The target is the lichenan-specific phosphotransferase enzyme IIA component from Holdemania filiformis.

Target sequence: MKMNQRDQKEMLNCSLEIIMHAGNARELCMAAVKKAMSNEMDEANAKLQEARVEFTEAHQSQTKLLTENAQAVSAEKVGIIPDILMVHAQDHFNAAYIDIDFSGLIIGLYQEVNALKEEIKELKTK

Starting nanobody binder, numbered sequentially along the chain: QVQLVESGGGLVQAEGSLRLSCLVSGDVFSSNIVGWYRQAPGKQREFVARINSLGSTTYADSVRGRFTISKDNSKKTLYLQMGSLQPEDTAVYYCRLLSKKTYWGQGTQVTVSS

Structure prediction before any mutation:
């Protein structure tokens, strides 16, 4: 059974939006962690917040597809049939979700490491 | 400019309680690790407690269970609730913010009499 042309075009557009915004979020997460390594925590947290904004955009596109699928299934119609591009988009979405959560934890970890380094310096010099 | 101003110190009887506050100026408070240190006369300044931007807390063994660190990001204020105070807790207590630079407050005196 085949999706109609409008639904196929919408799935393509949503997939491309997810890939773009999730990809942007992941790059911002990496940039945030790099700033935390240098103890530039204000910039690190700003970049992580930008990543969350990008992820929200990807999440809106995914929610749209899930809602339309649920409506079609509830009406006993053919739901969304994912193609390879949609599968790829979901991979980016999940990776961005994980990157955001772990980047927040890594930033916290670098705060602790940097604090311990300063405490060790105080012990050694005095 | 980043400035740290401690308050809430004073004289208290043993087993008493005090609450210290540290007001931090500037937009650096919520993103950075902040903490309390203390210095008794003739001793090195020592770590007391810290809290990071995720809210995770760490305490020196000598104060664990008696002191509680917390913060309010909207008020840019760091707190130290000190309970079960003993004469050995007598010190000047300093607030510290660690970013690219280390920022210290002026200190507030806590004196615990027996």
């Amino acid at each position: 059974m085949k999706m109609n042309q409008r639904d196929q075009k919408e799935m393509l557009n949503c997939s491309l939006e997810i890939i773009m915004h999730a990809g942007n979020a992941r790059e911002l997460c990496m940039a945030a962690v790099k700033k935390a390594m240098s103890n530039e925590m204000d910039e690190a947290n700003a970049k992580l917040q930008e990543a969350r904004v990008e992820f929200t955009e990807a999440h809106q596109s995914q929610t749209k597809l899930l809602t339309e699928n649920a409506q079609a299934v509830s009406a006993e119609k053919v739901g969304i049939i994912p193609d390879i591009l949609m599968v790829h988009a979901q991979d980016h979405f999940n990776a961005a979700y994980i990157d955001i959560d772990f980047s927040g934890l890594i930033i916290g970890l670098y705060q602790e490491v940097n604090a311990l380094k300063e405490e060790i310096k105080e012990l050694k010099t005095k | 400019q980043v400035q740290l101003v401690e308050s809430g110190g004073g004289l208290v009887q043993a087993e008493g309680s005090l609450r210290l506050s540290c007001l931090v100026s500037g937009d650096v408070f919520s993103s950075n690790i902040v903490g309390w240190y203390r210095q008794a006369p003739g001793k090195q300044r020592e770590f007391v407690a810290r809290i990071n931007s995720l809210g995770s807390t760490t305490y020196a063994d000598s104060v664990r269970g008696r002191f509680t660190i917390s913060k309010d990001n909207s008020k840019k204020t760091l707190y130290l609730q000190m309970g079960s105070l003993q004469p050995e807790d007598t010190a000047v207590y300093y607030c510290r913010l660690l970013s690219k630079k280390t920022y210290w407050g002026q200190g507030t005196q806590v004196t615990v009499s027996s």

All structures and outcomes described here come from computational prediction of the interface, not from measurement.

The first round makes the change L98S in the binder's CDR3, and the variant is predicted to have much lower affinity than the starting design. L98 rests against target residues N114, A115 and E118, whereas the serine variant cannot be placed reliably on the target. A small polar side chain probably cannot cover this stretch of helix as leucine does, and L98 stays.

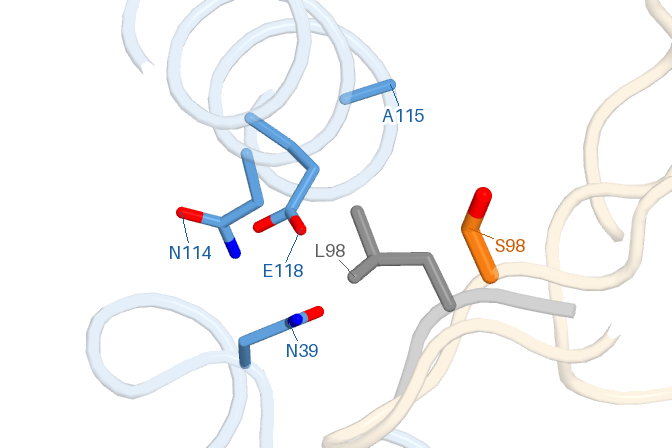
L98S is shown with target N39, N114, A115 and E118, with the old side chain in gray, the new one in orange and target residues in blue. Only one of the repeated predictions is pictured each time, with dashes for its possible hydrogen bonds; only those that persist from model to model count as bonds in the text.

For S53A, in CDR2, the predicted direction of binding is sharply downward. S53 hydrogen-bonds to target Q111 through both its backbone and its side chain, and with alanine no dependable binding arrangement emerges. Since alanine lacks only the hydroxyl, that group's bond to the glutamine amide appears important. Serine is retained.

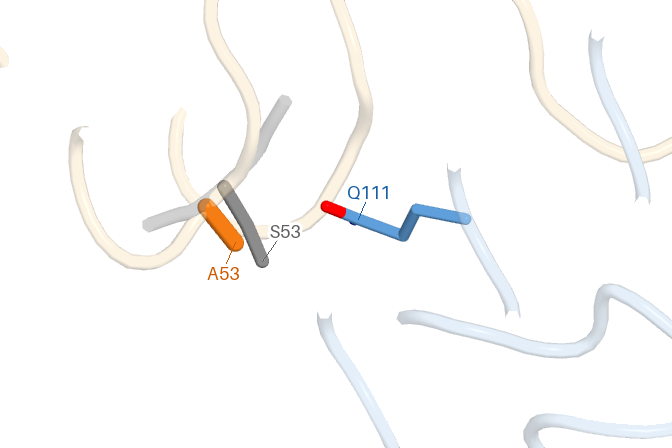
S53A is shown beside target Q111.

N32Y, in CDR1, is expected to make the binder less potent at binding the target. N32 hydrogen-bonds to target D42, while the position of the tyrosine variant is uncertain. The bulky ring may be hard to accommodate in this version of the interface, and the change is dropped.

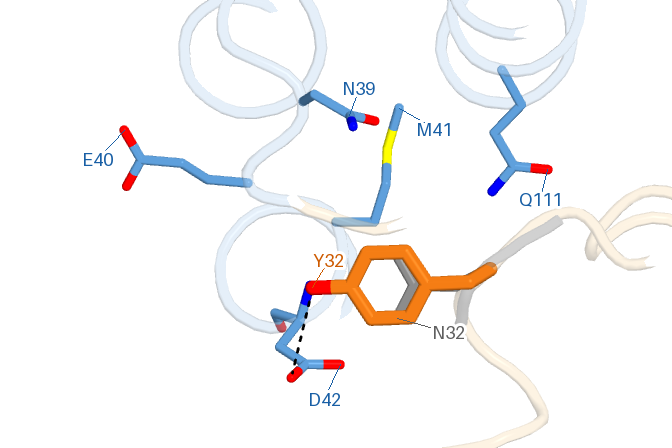
N32Y is shown with target N39, E40, M41, D42 and Q111.

Predicted binding after N32L is far worse than that of the best design so far, still the starting sequence. Again the complex cannot be modelled with confidence. Leucine is close to asparagine in size but cannot donate a hydrogen bond to target D42, which suggests that polarity matters here. N32 remains.

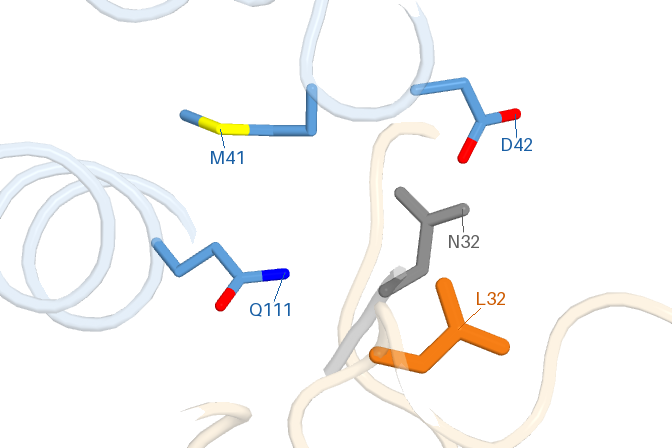
N32L is shown with target M41, D42 and Q111.

If S56W is introduced in CDR2, the computed verdict is an improvement in binding. Serine only grazes target E112, but tryptophan reaches target L105 and L109. Covering these leucines with a large aromatic ring plausibly buries hydrophobic surface. S56W is carried forward.

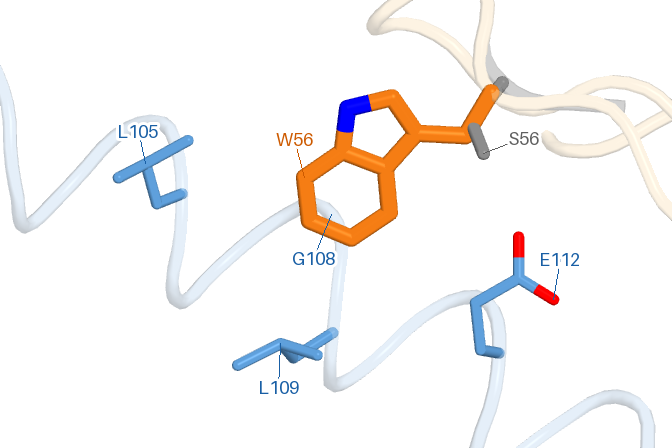
S56W is shown with target L105, G108, L109 and E112.

The next variant, T102V in CDR3, is predicted to roughly preserve affinity. Threonine makes marginal contact with target E118, and the similarly shaped valine sits more closely against it. Nonpolar contact with this charged residue seems to add little here, so T102 is kept.

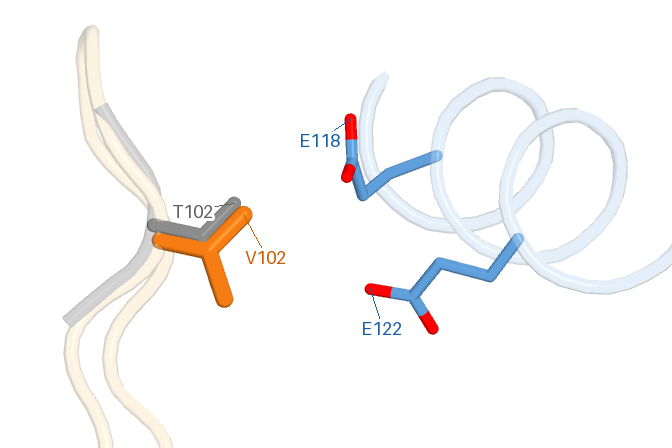
T102V is shown with target E118 and E122.

With S99I, also in CDR3, predicted binding falls steeply. The backbone of S99 hydrogen-bonds to target N39, which isoleucine merely brushes. Elsewhere, binder I33 loses contact with target A115, although binder W56 gains contact with target G108. The larger, branched side chain may displace CDR3 from the target loop, and the change is discarded.

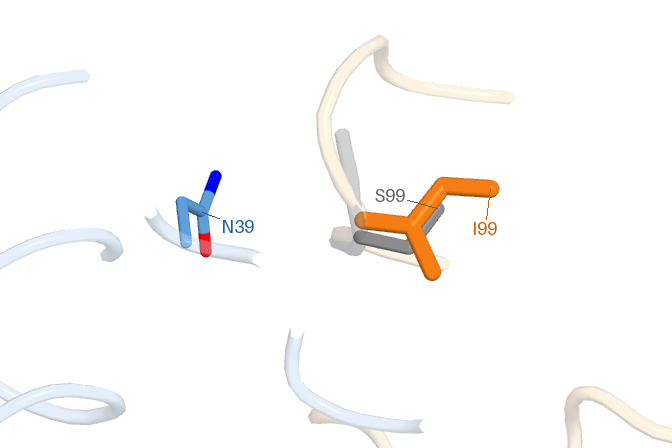
S99I is shown beside target N39.

I33M, in CDR1, is expected to leave the binder about as potent as the best design so far. Isoleucine lies against target Q111, E112 and A115, and methionine keeps the contacts with Q111 and E112. The site apparently tolerates either hydrophobic shape, but with no advantage to methionine, I33 stays.

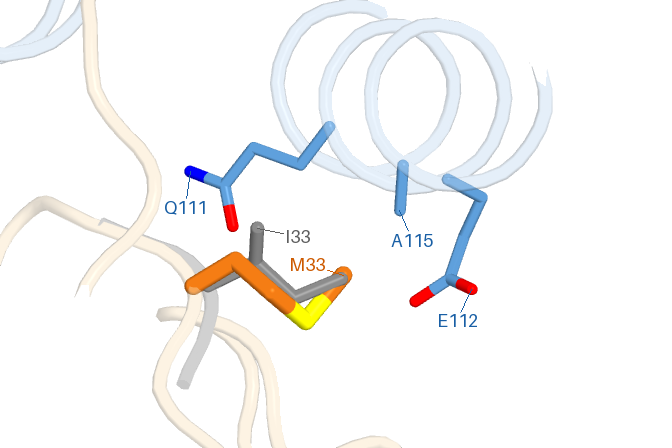
I33M is shown with target Q111, E112 and A115.

Modelled binding after L98G is far worse than that of the best design so far. Glycine makes no lasting contact where leucine covers target N114, A115 and E118. The losses also spread, as binder S31, I33 and K100 part from target D42, E112 and E40, respectively. Leucine may therefore help seat both CDR1 and CDR3, and it is retained.

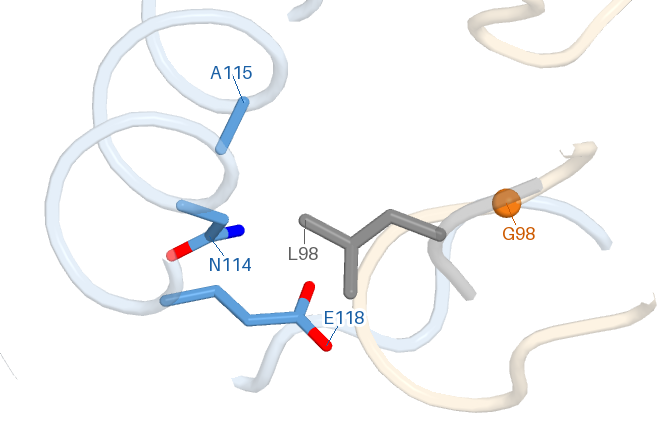
L98G is shown with target N114, A115 and E118.

If N52D is introduced in CDR2, the prediction is a severe impairment of binding. N52 touches target Q111 and hydrogen-bonds to target E112, whereas the aspartate variant has no reliable placement. Aspartate replaces a hydrogen-bond donor with a negative charge, which probably repels the glutamate. The change is rejected.

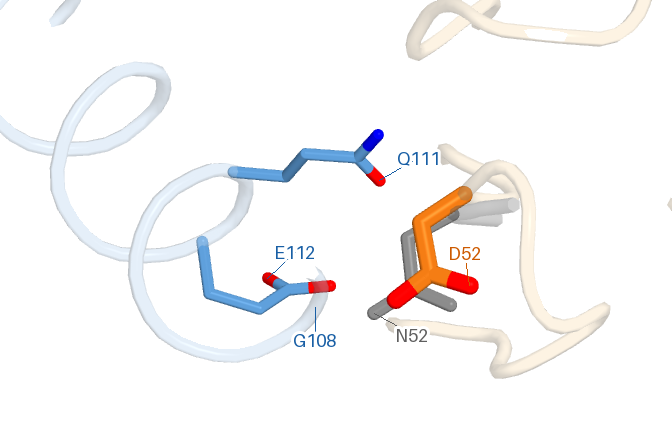
N52D is shown with target G108, Q111 and E112.

Variant L98N is predicted to lower affinity. Asparagine only skims target N39 and E118, giving up leucine's close fit against target N114, A115 and E118. The penalty is milder than with serine or glycine, suggesting that size helps but that nonpolar character matters too. L98 again stays.

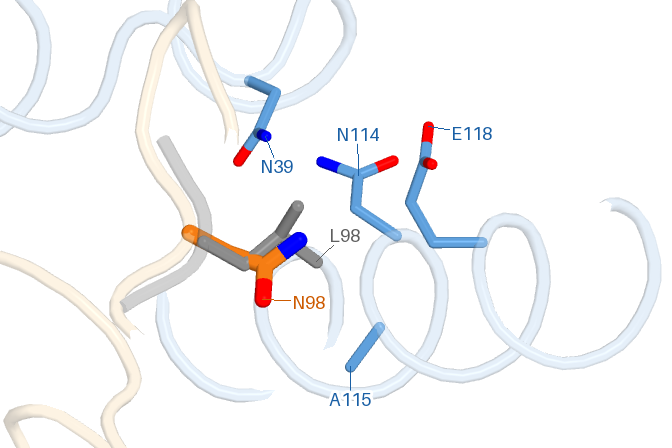
L98N is shown with target N39, N114, A115 and E118.

For K100N, in CDR3, the predicted direction of binding is upward. Lysine simply leans on target E40. Asparagine fits against target E40 and D42 and hydrogen-bonds to E43 and to the backbone of M41 and D42. Although this patch is acidic, a short amide seems to suit it better than a long, flexible cation.

Other contacts shift as well: binder N32 gains a hydrogen bond to target N45, while binder S31, I33 and N52 lose their packing against target D42, A115 and Q111, respectively. K100N joins S56W in the best design so far.

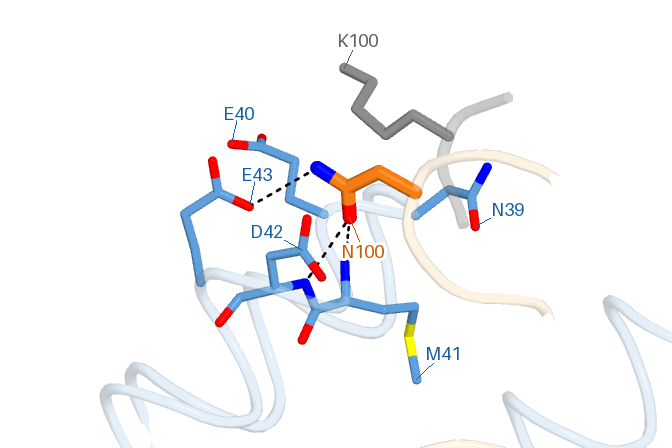
K100N is shown with target N39, E40, M41, D42 and E43.

N52G is expected to make the binder much less potent at binding. Glycine cannot supply asparagine's hydrogen bond to target E112 and has only faint contact with that residue and Q111. Nearby, binder L54 loses contact with target G108. Together with N52D, this points to a need for a side-chain hydrogen-bond donor, and N52 is kept.

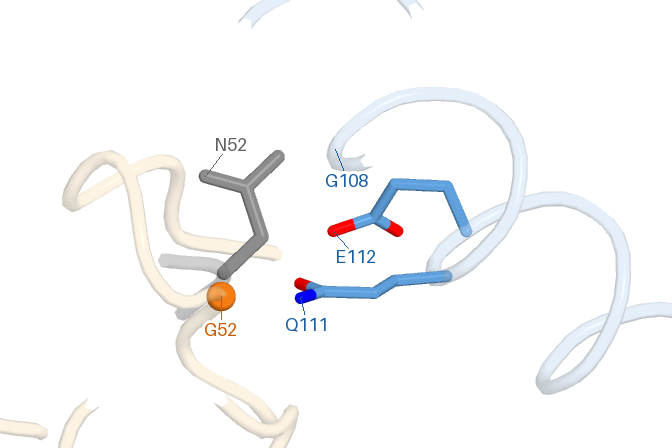
N52G is shown with target G108, Q111 and E112.

Predicted binding after W56T is about on par with that of the best design so far. By this stage tryptophan rests only on target L105, and threonine trades that for a glancing contact with target E112. The ring may contribute less than when it also covered target L109, although the contacts do not fully explain the tie. W56 stays.

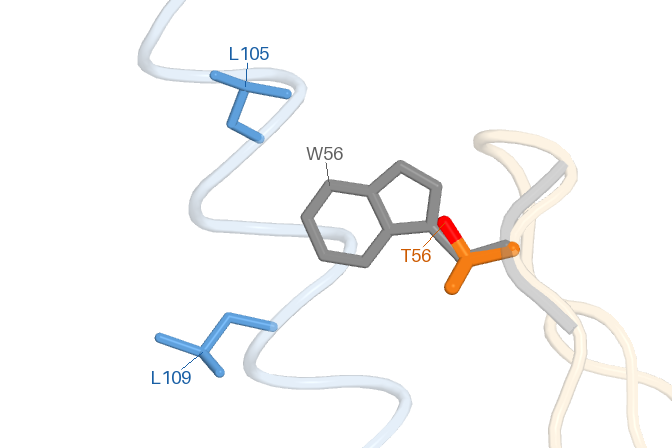
W56T is shown with target L105 and L109.

If N32Y is introduced again, now alongside S56W and K100N, the computed verdict is essentially no change in binding. Tyrosine gives up asparagine's hydrogen bond to target N45, but settles against target M41 and D42 and hydrogen-bonds to D42. These contacts may offset the loss. N32 is retained, but the contrast with the third round shows that a change's effect can depend on the rest of the binder.

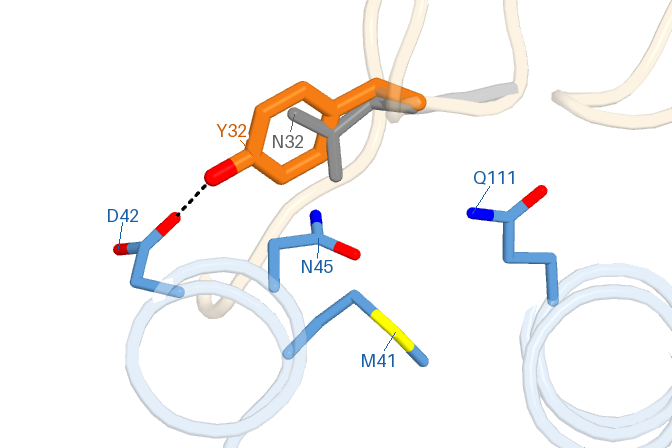
N32Y is shown with target M41, D42, N45 and Q111.

Variant R96W, in CDR3, is predicted to enhance affinity. Arginine scarcely reaches target A115 and E118, whereas tryptophan lies against both, its broad ring plausibly covering the alanine methyl and the nonpolar stem of the glutamate.

Binder T102 now contacts and hydrogen-bonds to target E118, and binder Q44 hydrogen-bonds to the backbone of target T125. In exchange, binder Y37 loses its hydrogen bond to target E119, and binder I33 and L98 draw away from target E112 and A115, respectively. The gain may reflect this wider adjustment as well as the ring itself. R96W is carried forward.

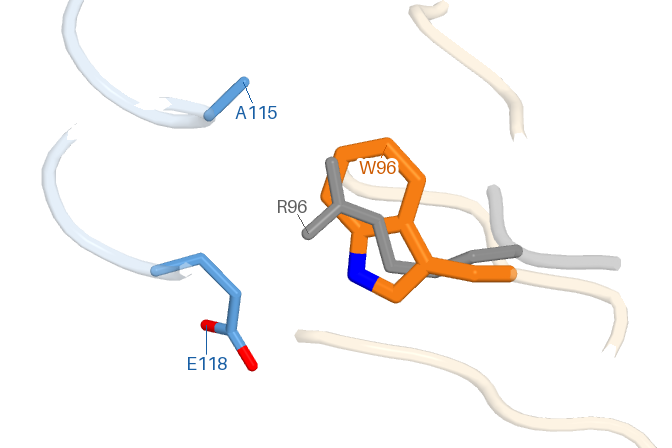
R96W is shown with target A115 and E118.

The best design overall combines S56W, R96W and K100N. Its interface is modelled with confidence, and its predicted binding is far better than that of the starting design.

Final sequence: QVQLVESGGGLVQAEGSLRLSCLVSGDVFSSNIVGWYRQAPGKQREFVARINSLGWTTYADSVRGRFTISKDNSKKTLYLQMGSLQPEDTAVYYCWLLSNKTYWGQGTQVTVSS

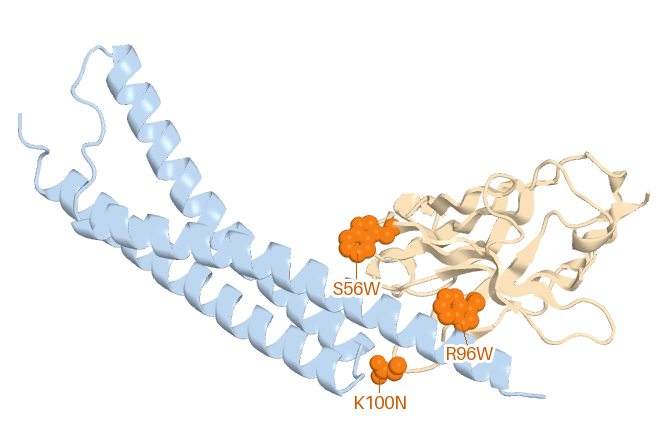
The whole final complex is shown with the target in pale blue, the binder in pale orange and the side chains that differ from the start as orange spheres.

Against this target, the predictions favor a binder that pairs nonpolar cover of the helix running through target L105 to E122 with well-placed hydrogen bonds. In CDR3, they favor tryptophan at 96 over target A115 and E118, leucine at 98 against target N114, a small serine at 99, and asparagine at 100 to bond with the target's E40 to E43 segment. In CDR2, they favor the donors N52 and S53, facing target E112 and Q111. The final model also has salt bridges from binder R50 to target E112 and E119 and from binder R45 to target E122, with binder L54 against target L105 and G108, though no round tests these positions.

There is more latitude at binder positions 33 and 102, and at 56, where tryptophan improves on serine but threonine later matches it. Position 32 favors a side chain that can hydrogen-bond, with asparagine more dependable than tyrosine. The predictions argue against small or polar residues at 98, isoleucine at 99, leucine at 32, an acidic or absent side chain at 52, and loss of the hydroxyl at 53.